# Editing a nanobody against a ribonuclease P protein

The target, the protein component of ribonuclease P from Alphaproteobacteria: MASDPECHQMVEKKYLTIEGKKEEKPCLPSKLNILKKRSDFLNLRKNCLSVKGSSVIINFSKKKGNTRFGITVSKKIGNAVKRNYVKRVIRAVVRNNWKKLEKDIELEIIPKKGFIDLDFKFINDDFNNILKKMNL

The starting binder, a 117-residue nanobody: QVQLQESGGGLVQPGGSLRLSCAASGFTFGNADLRWYRQAPGEEREFVAFISASGGLTNYADSVKGRFTISRDNGKNTLYLQMNSLKPEDTAVYFCVADPGYSPYSWGQGTQVTVSS

The predicted pose of the binder on its target:
């Protein structure tokens, strides 16, 4: 599957990070990199490894091919507005680190309660610490 | 069984300093991420600061960055908040919060901080 040239976008309004990116990354995840079906999440959970960070829990497994990721946000996080905001932040963190995740992984990202209180830089740093524990 | 007891609150002049402590028991302290929240009268609880279990990651609300420092002593099972350059808007009840891997969070009873002009 080809990576789309739709690299880079401004995150809007009060939920945007203003951290500048020094350098453009060549590719970002596309729709083909998204876990969508309930069966895909269930299959991942059967034989995944789990890494607990301070902001998120990541369930993952090695799977040949293009990486797919899914985001599972509990209703305990908040209302629909808050849950959608959390998904957008996580997508931005995934995009920011996509080169490390580009191939051979399936992952489910589960934000912990209190995620919304943490800033983007912290969540990104936490995510990178988790990637190191995954040997990425 | 989780117990969190805050102390060190009080009345202080603007520009002054206080150090809050939170003594913890009933869980494995060194495995828990810890937080401070605060609540002013008639307002919702507000995030103040976060520290990871190892102490290697910290995060602060914008309103307190540069003035407050969160720290922990895993040998004494104690969380701290050093508050410098206090302002009247820092007046609130301050809560120690533990995330020992359970949901929901475990909360202390709070300690009052009053910054009087």
């Amino acid at each position: 599957m080809a990576s789309d040239p739709e690299c880079h976008q401004m995150v809007e309004k009060k939920y945007l990070t203003i951290e500048g990116k020094k350098e453009e990354k060549p590719c970002l995840p596309s729709k083909l990199n998204i876990l969508k079906k309930r069966s895909d999440f269930l299959n991942l959970r059967k034989n995944c490894l789990s890494v607990k960070g301070s902001s998120v829990i990541i369930n993952f497994s090695k799977k040949k091919g293009n990486t797919r990721f899914g985001i599972t946000v509990s209703k305990k996080i908040g209302n629909a507005v808050k849950r959608n905001y959390v998904k957008r932040v996580i997508r931005a963190v995934v995009r920011n680190n996509w080169k490390k995740l580009e191939k051979d992984i399936e992952l489910e990202i589960i934000p912990k309660k209190g995620f919304i209180d943490l800033d983007f830089k912290f969540i990104n740093d936490d995510f990178n610490n988790i990637l190191k524990k995954m040997n990425l | 069984q989780v117990q969190l007891q805050e102390s060190g609150g009080g009345l202080v002049q603007p520009g002054g300093s206080l150090r809050l402590s939170c003594a913890a028991s009933g869980f494995t302290f060194g495995n828990a991420d810890l937080r401070w929240y605060r609540q002013a009268p008639g307002e919702e609880r507000e995030f103040v600061a976060f520290i990871s279990a190892s102490g290697g990651l910290t995060n602060y609300a914008d309103s307190v960055k540069g003035r407050f420092t969160i720290s922990r002593d895993n040998g004494k099972n104690t969380l701290y908040l050093q508050m410098n350059s206090l302002k009247p808007e820092d007046t609130a009840v301050y809560f120690c919060v533990a995330d020992p891997g359970y949901s929901p969070y475990s909360w202390g009873q709070g300690t009052q901080v009053t910054v009087s002009s």

The site combined strand residues of the target, including K52 and I57, with loops and helices carrying S54, a basic stretch at K112 and K113, and then G114. Further along, the acidic D117 and D119 alternated with the hydrophobic L118 and F122. The nanobody met this mixed surface with all three CDRs and part of its framework.

The structures and all effects on binding come from computational prediction, so they are plausible estimates rather than measurements. Residues are numbered sequentially along each chain, without an antibody numbering scheme. Every edit was made to the binder, and each trial was built on and compared with the best design so far.

## 1. R35->H/F50->Q

R35, in CDR1, formed a salt bridge with target D117 and lay against target G114, hydrogen bonding to its backbone. F50, in CDR2, packed against target S54, L118 and F122. With both replaced, predicted affinity fell sharply, and the binder had no reliable placement. Histidine is short and mostly uncharged, and glutamine is a poor cover for a hydrophobic patch, so either edit could have been responsible.

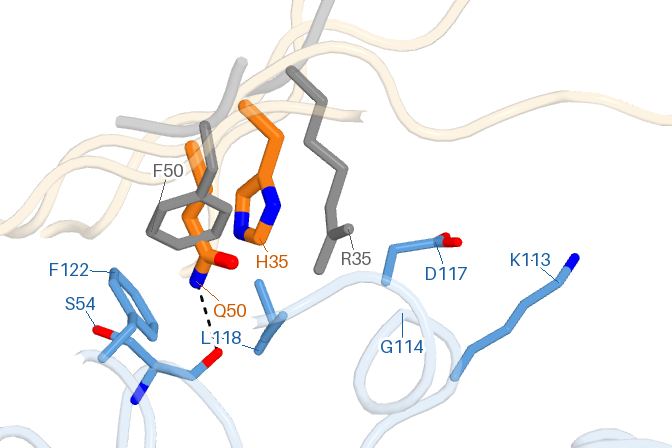
R35->H/F50->Q near target G114, D117, L118 and F122, with old side chains gray, new ones orange and target residues blue. Each close-up shows one of several predicted models, with close polar atoms joined by dashes; the text goes by what most predictions agree on, which may be fewer bonds.

## 2. S52->N

S52, in CDR2, only grazed target S54. Predicted affinity was essentially unchanged, and the edit was not kept. Asparagine made the same glancing contact, apparently finding no partner for its amide.

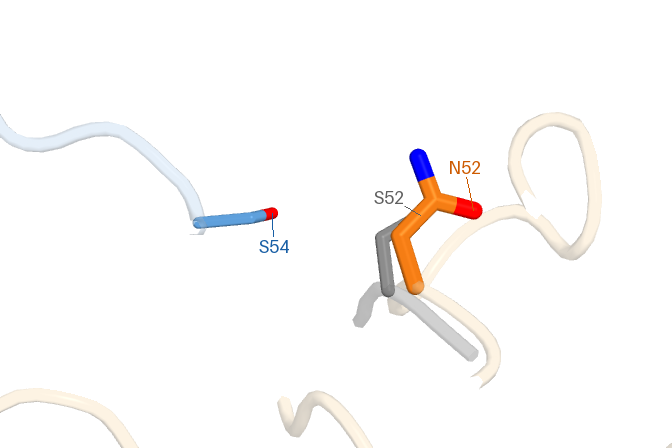
S52->N beside target S54.

## 3. S103->T

S103, in CDR3, brushed target K76. The variant was expected to bind about as well as the starting design, which stayed in place. Threonine made no lasting contact with the target, suggesting that the touch on K76 mattered little.

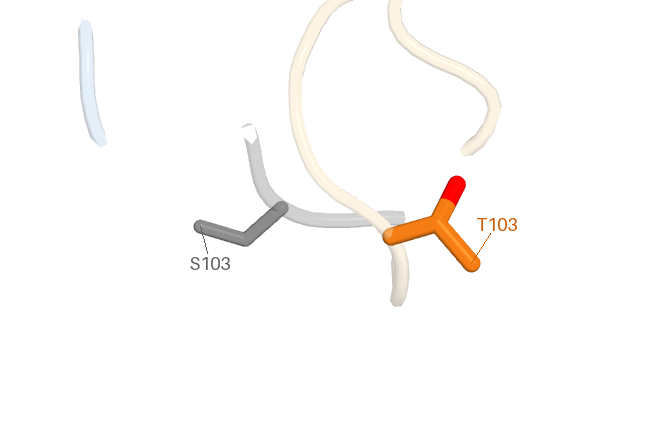
S103->T, with the old binder laid onto the new pose and no target residue close enough to draw.

## 4. R35->K/L57->F/D99->H

Besides R35, with its hold on target G114 and D117, this trial changed L57 in CDR2, which rested on target F122 and D126, and D99 in CDR3, which formed a salt bridge with target K112. The result was expected to be a much weaker binder, and no convincing complex emerged. Lysine keeps the charge of arginine but lacks its broad hydrogen-bonding head, histidine gives up the acid facing K112, and phenylalanine adds bulk. Their effects could not be separated.

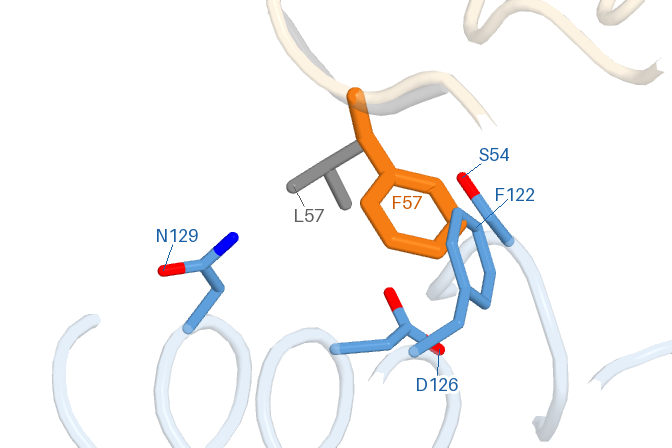
L57->F near target F122 and D126, with the variant laid onto the earlier design's pose.

## 5. R35->L/S52->H/T58->D

R35 again was the well-connected residue, while the CDR2 residues S52 and T58 barely reached target S54 and F122, respectively. Predicted affinity decreased steeply, leaving the binding mode uncertain. Leucine can neither pair with target D117 nor hydrogen bond through its side chain, which made it the natural suspect, although the other edits may have contributed.

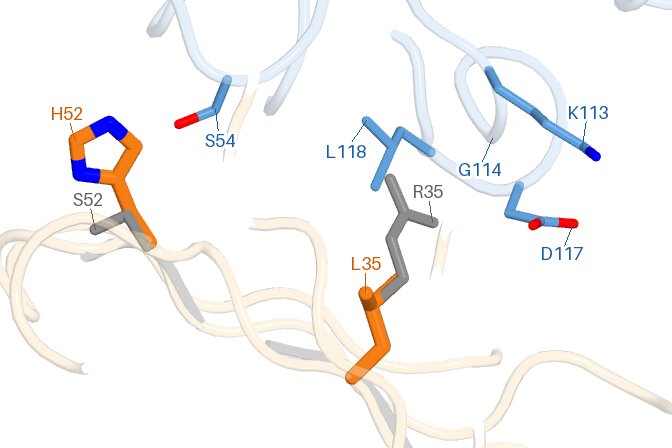
R35->L/S52->H near target S54, G114 and D117, with the variant laid onto the earlier design's pose.

## 6. S103->A

This edit removed the hydroxyl from the serine that skimmed target K76. Predicted affinity held level, and the edit was dropped. Alanine had no steady contact with the target, so the hydroxyl seemed dispensable.

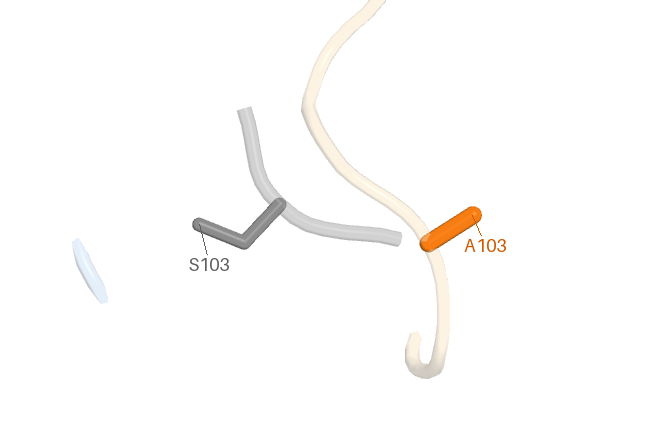
S103->A, with the old binder laid onto the new pose and no target residue within drawing range.

## 7. F50->Q/L57->Q/T58->L

All three CDR2 residues faced target F122: F50 also covered target S54 and L118, L57 also met target D126, and T58 made only a faint contact. Predicted affinity fell heavily, and the binder could not be positioned with confidence. F50->Q had now appeared in two much weaker predicted binders, consistent with a need for a hydrophobic ring there, though it was never tested alone.

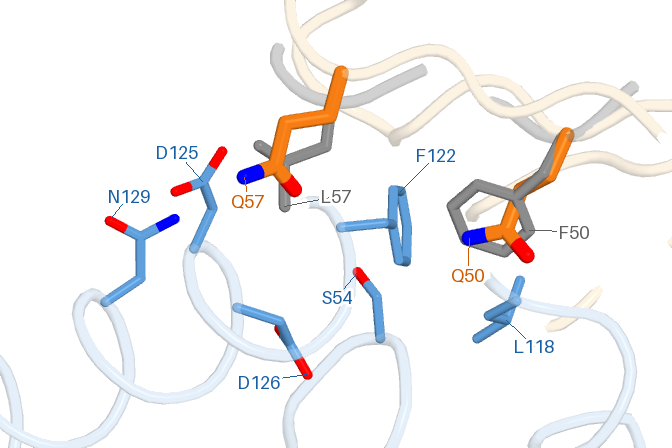
F50->Q/L57->Q near target S54, L118, F122 and D126.

## 8. D99->Y/G101->D/S103->A

Within CDR3, D99 paired with target K112, while G101 and S103 lightly touched target K52 and K76, respectively. This variant was expected to be a weaker binder and was set aside. Y99 packed against target K113 instead of forming the salt bridge, D101 still only grazed K52, and A103 made no stable contact. Since S103->A had been neutral alone, the cost probably came from losing the acid at 99 or the flexible glycine at 101.

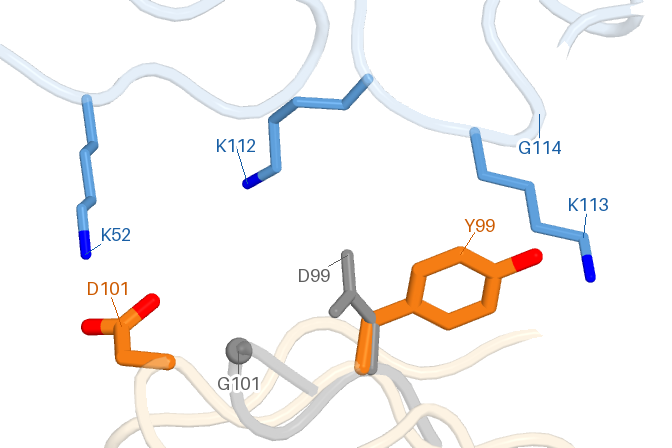
D99->Y/G101->D near target K52, K112 and K113.

## 9. N59->K

N59, in CDR2, packed against target L118 and F122 and hydrogen bonded to both the backbone and the side chain of target D119. This single edit brought a large decrease in predicted affinity, with no dependable pose. A lysine might seem a good match for D119, but it is long and can only donate hydrogen bonds. The compact amide of asparagine, which both donates and accepts, probably fitted in a way that charge could not replace.

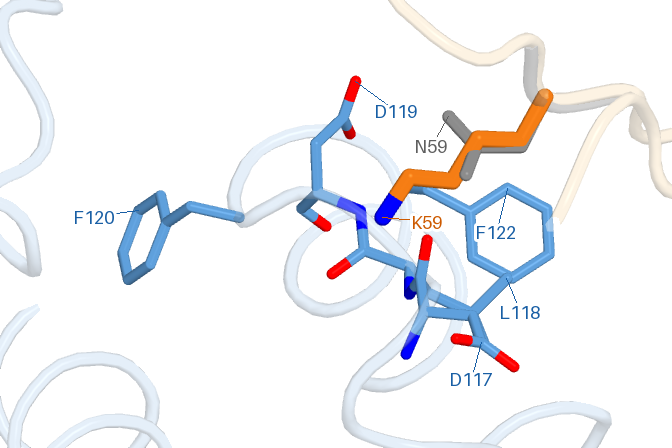
N59->K near target L118, D119 and F122, with the variant laid onto the earlier design's pose.

## 10. N59->L

The same asparagine, lying against target L118 and F122 and bonded to target D119, was exchanged for a nonpolar residue of similar size. The variant was expected to be a far weaker binder, and its placement was unresolved. Leucine could in principle pack here but cannot satisfy D119. Together with the lysine result, this pointed to the hydrogen-bonding geometry of the amide as the requirement.

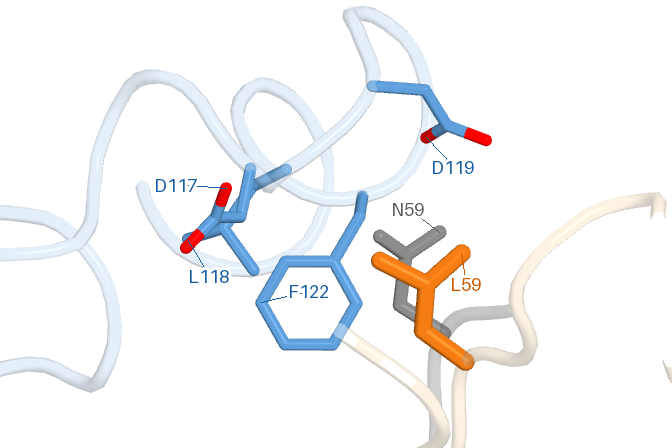
N59->L near target L118, D119 and F122.

## 11. D99->K

This edit reversed the charge of the CDR3 residue paired with target K112. Predicted affinity dropped a long way, and no credible pose remained. A lysine would both break the salt bridge and face a like charge, which may explain why it fared worse than the variant carrying a neutral tyrosine there.

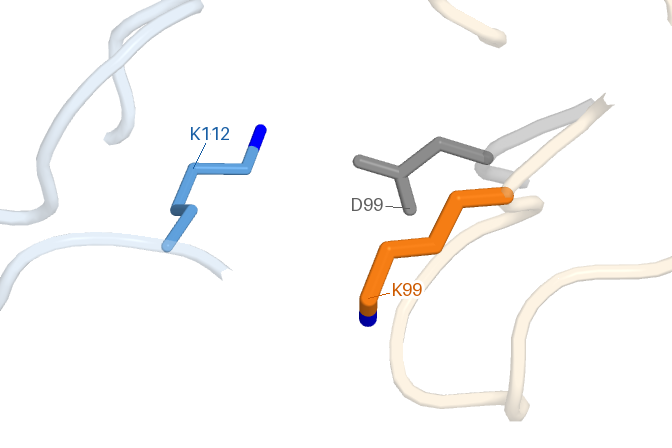
D99->K beside target K112, with the variant laid onto the earlier design's pose.

## 12. Y105->Q

Y105, in CDR3, hydrogen bonded to the backbone of target G114. There was no appreciable change in predicted affinity, so the starting design remained the best design so far. Q105 just reached target K113, and the binder's R35 left G114 to bond with the backbone of K113 instead. The tyrosine's hydrogen bond appeared expendable, perhaps because the arginine could adjust along this loop.

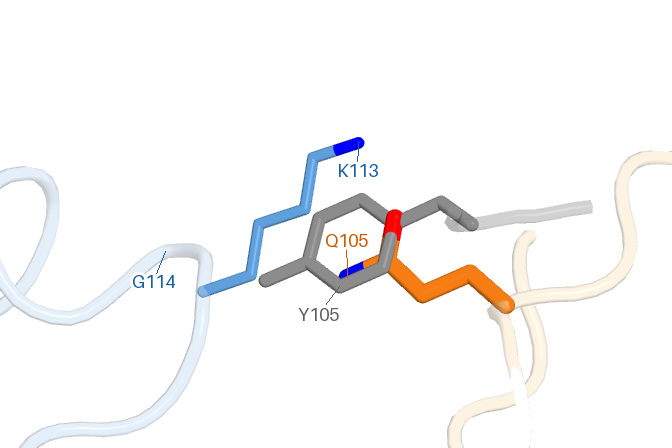
Y105->Q near target K113 and G114.

## 13. S103->L

Here a larger hydrophobic side chain replaced the serine at the edge of target K76. Predicted affinity stayed about the same, and serine was retained. Like threonine and alanine, leucine found no steady contact, which probably explains the indifference.

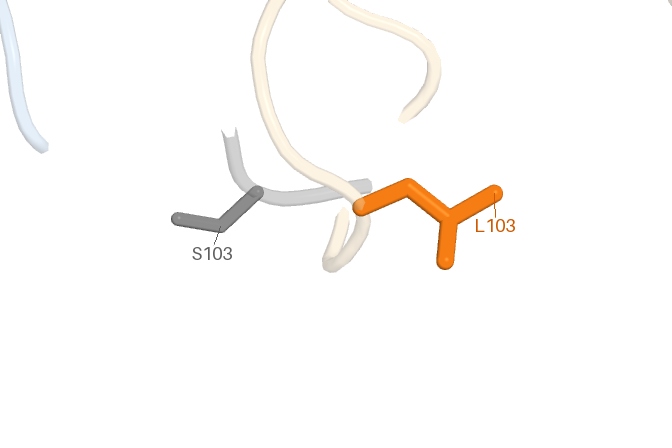
S103->L, with the old binder laid onto the new pose and no target residue near enough to show.

## 14. R35->F

R35, which linked target D117 to the backbone of target G114, was now changed on its own. Predicted affinity decreased greatly, and the complex lost any well-defined arrangement. A phenyl ring supplies bulk but no charge or hydrogen-bond donors. This isolated the importance of position 35 and fitted the earlier results with histidine, lysine and leucine, suggesting that the reach and guanidinium group of arginine were both needed.

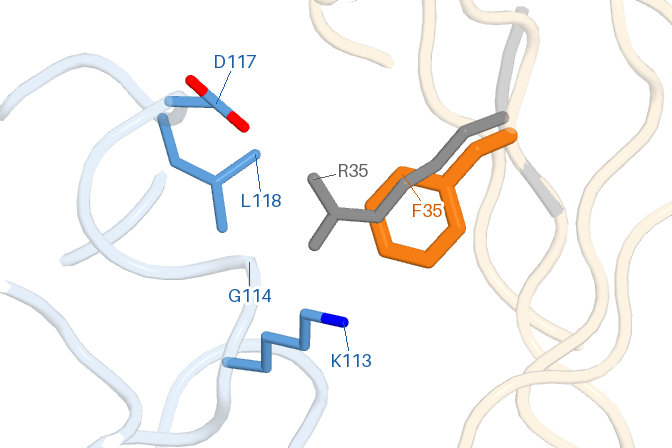
R35->F near target G114 and D117.

## 15. L57->S/Y105->M

L57 lay against target F122 and D126, and Y105 bonded to the backbone of target G114. Predicted affinity rose, and this pair was carried forward as the best design so far. S57 still packed on F122 but no longer on D126, while M105 lightly touched target K113 and G114. Taking a greasy side chain away from an aspartate may have helped, as may a flexible methionine beside the loop. The contacts alone did not explain the gain, and neither edit was tried separately.

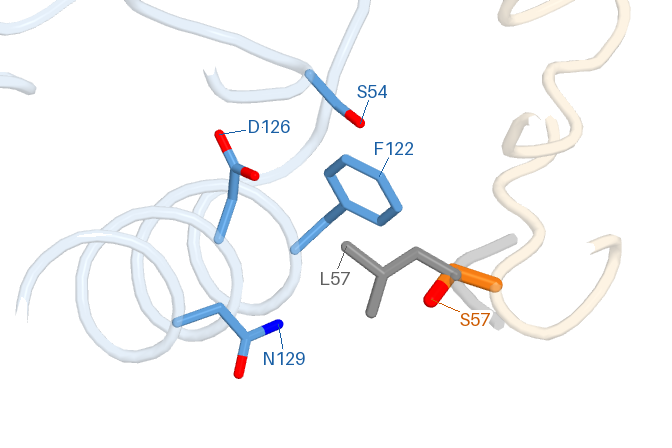
L57->S near target F122 and D126.

## 16. L34->M/S103->Y/P104->D

In the new best design so far, neither L34 in CDR1 nor S103 and P104 in CDR3 had any steady contact with the target. The variant was expected to be a stronger binder, and all three edits were kept. Y103 made light contact with target I110 and K113, whereas M34 and D104 stayed clear. Tyrosine may have spanned a gap that smaller residues could not, but replacing proline could also have reshaped CDR3, and methionine could have altered the binder's own packing. The credit belonged to the set.

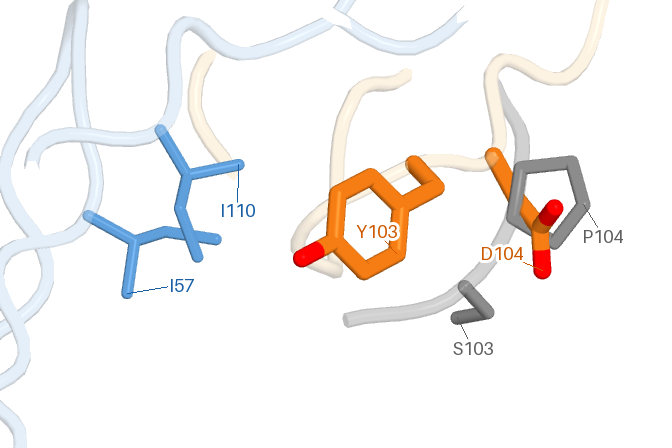
S103->Y/P104->D near target I57 and I110, with the old binder laid onto the new pose.

## 17. Y102->I

Y102, in CDR3, packed against target I57. Predicted affinity increased, and the edit joined the best design so far. I102 kept the contact with I57, added packing against target K112, and formed a backbone-to-backbone hydrogen bond with target K113. The smaller, beta-branched side chain favors an extended backbone and probably let CDR3 settle close enough to pair with the target's main chain.

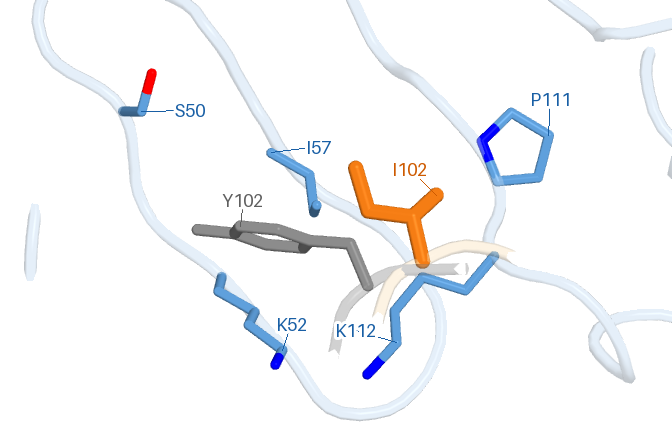
Y102->I near target I57, P111 and K112.

## 18. A53->S

A53, in CDR2, had no persistent contact with the target. Predicted affinity scarcely moved, and the edit was not adopted. The new serine also stayed off the target. Elsewhere, the backbone of the binder's P100 lost a hydrogen bond to target K52, at no evident cost.

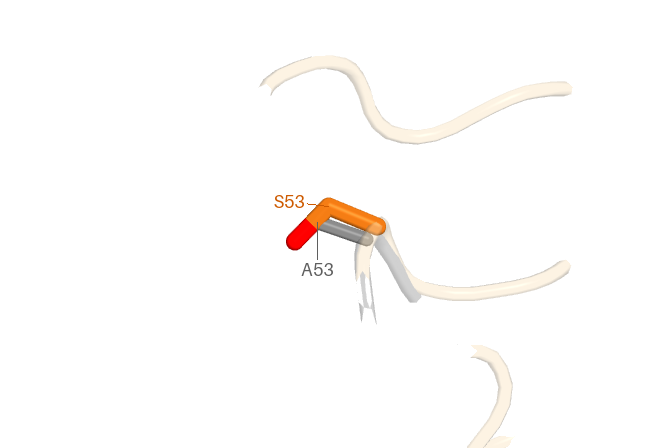
A53->S, with no target residue close enough to be drawn.

## The best design overall

The best design was the one from trial 17: QVQLQESGGGLVQPGGSLRLSCAASGFTFGNADMRWYRQAPGEEREFVAFISASGGSTNYADSVKGRFTISRDNGKNTLYLQMNSLKPEDTAVYFCVADPGIYDMSWGQGTQVTVSS

It carried L34->M/L57->S/Y102->I/S103->Y/P104->D/Y105->M and was expected to be a much stronger binder than the start, with a confidently predicted interface. In this complex Y103 packed against target S74, K76 and I77, and M105 against target K113. D99 was still present, but its salt bridge no longer featured, while the binder's D33 remained paired with target K112.

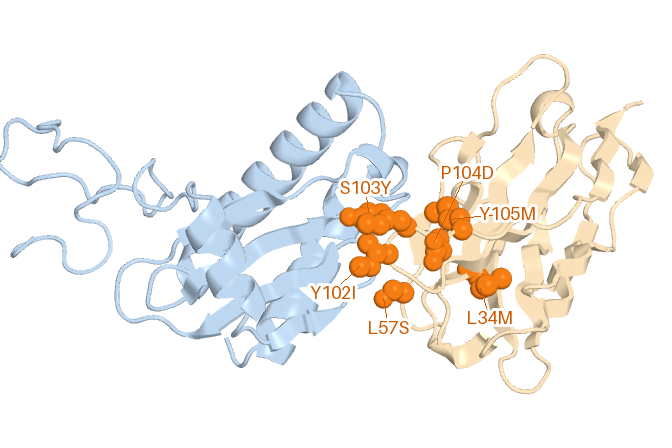
The whole final complex, with the target pale blue, the binder pale orange and the side chains that differ from the start as orange spheres.

## What this target wants from a binder

The predictions favored a precise polar core: arginine at binder position 35 for target D117 and the G114 backbone, and asparagine at 59 for target D119. Framework residues supported it, Y37 and F47 against D117 and K65 against D119, although these were never varied. F50 covered target L118 and F122, and the evidence for keeping its ring came only from combined edits. Target K112 appeared to prefer acidic partners, supplied by D33 and, at least initially, D99.

The room for predicted gains lay around that core, mostly in CDR3. Isoleucine at 102, packed against target I57 and K112, had the clearest support. Tyrosine at 103, methionine at 105 and serine at 57 were favored within their combinations, as were M34 and D104 away from the target.

The predictions argued against replacing R35 or N59, even with residues of plausible charge or size, against a positive charge at 99 and, less firmly, against a polar residue at 50. Modest swaps at 52, 53 and 103 that made no new contact left predicted affinity where it was.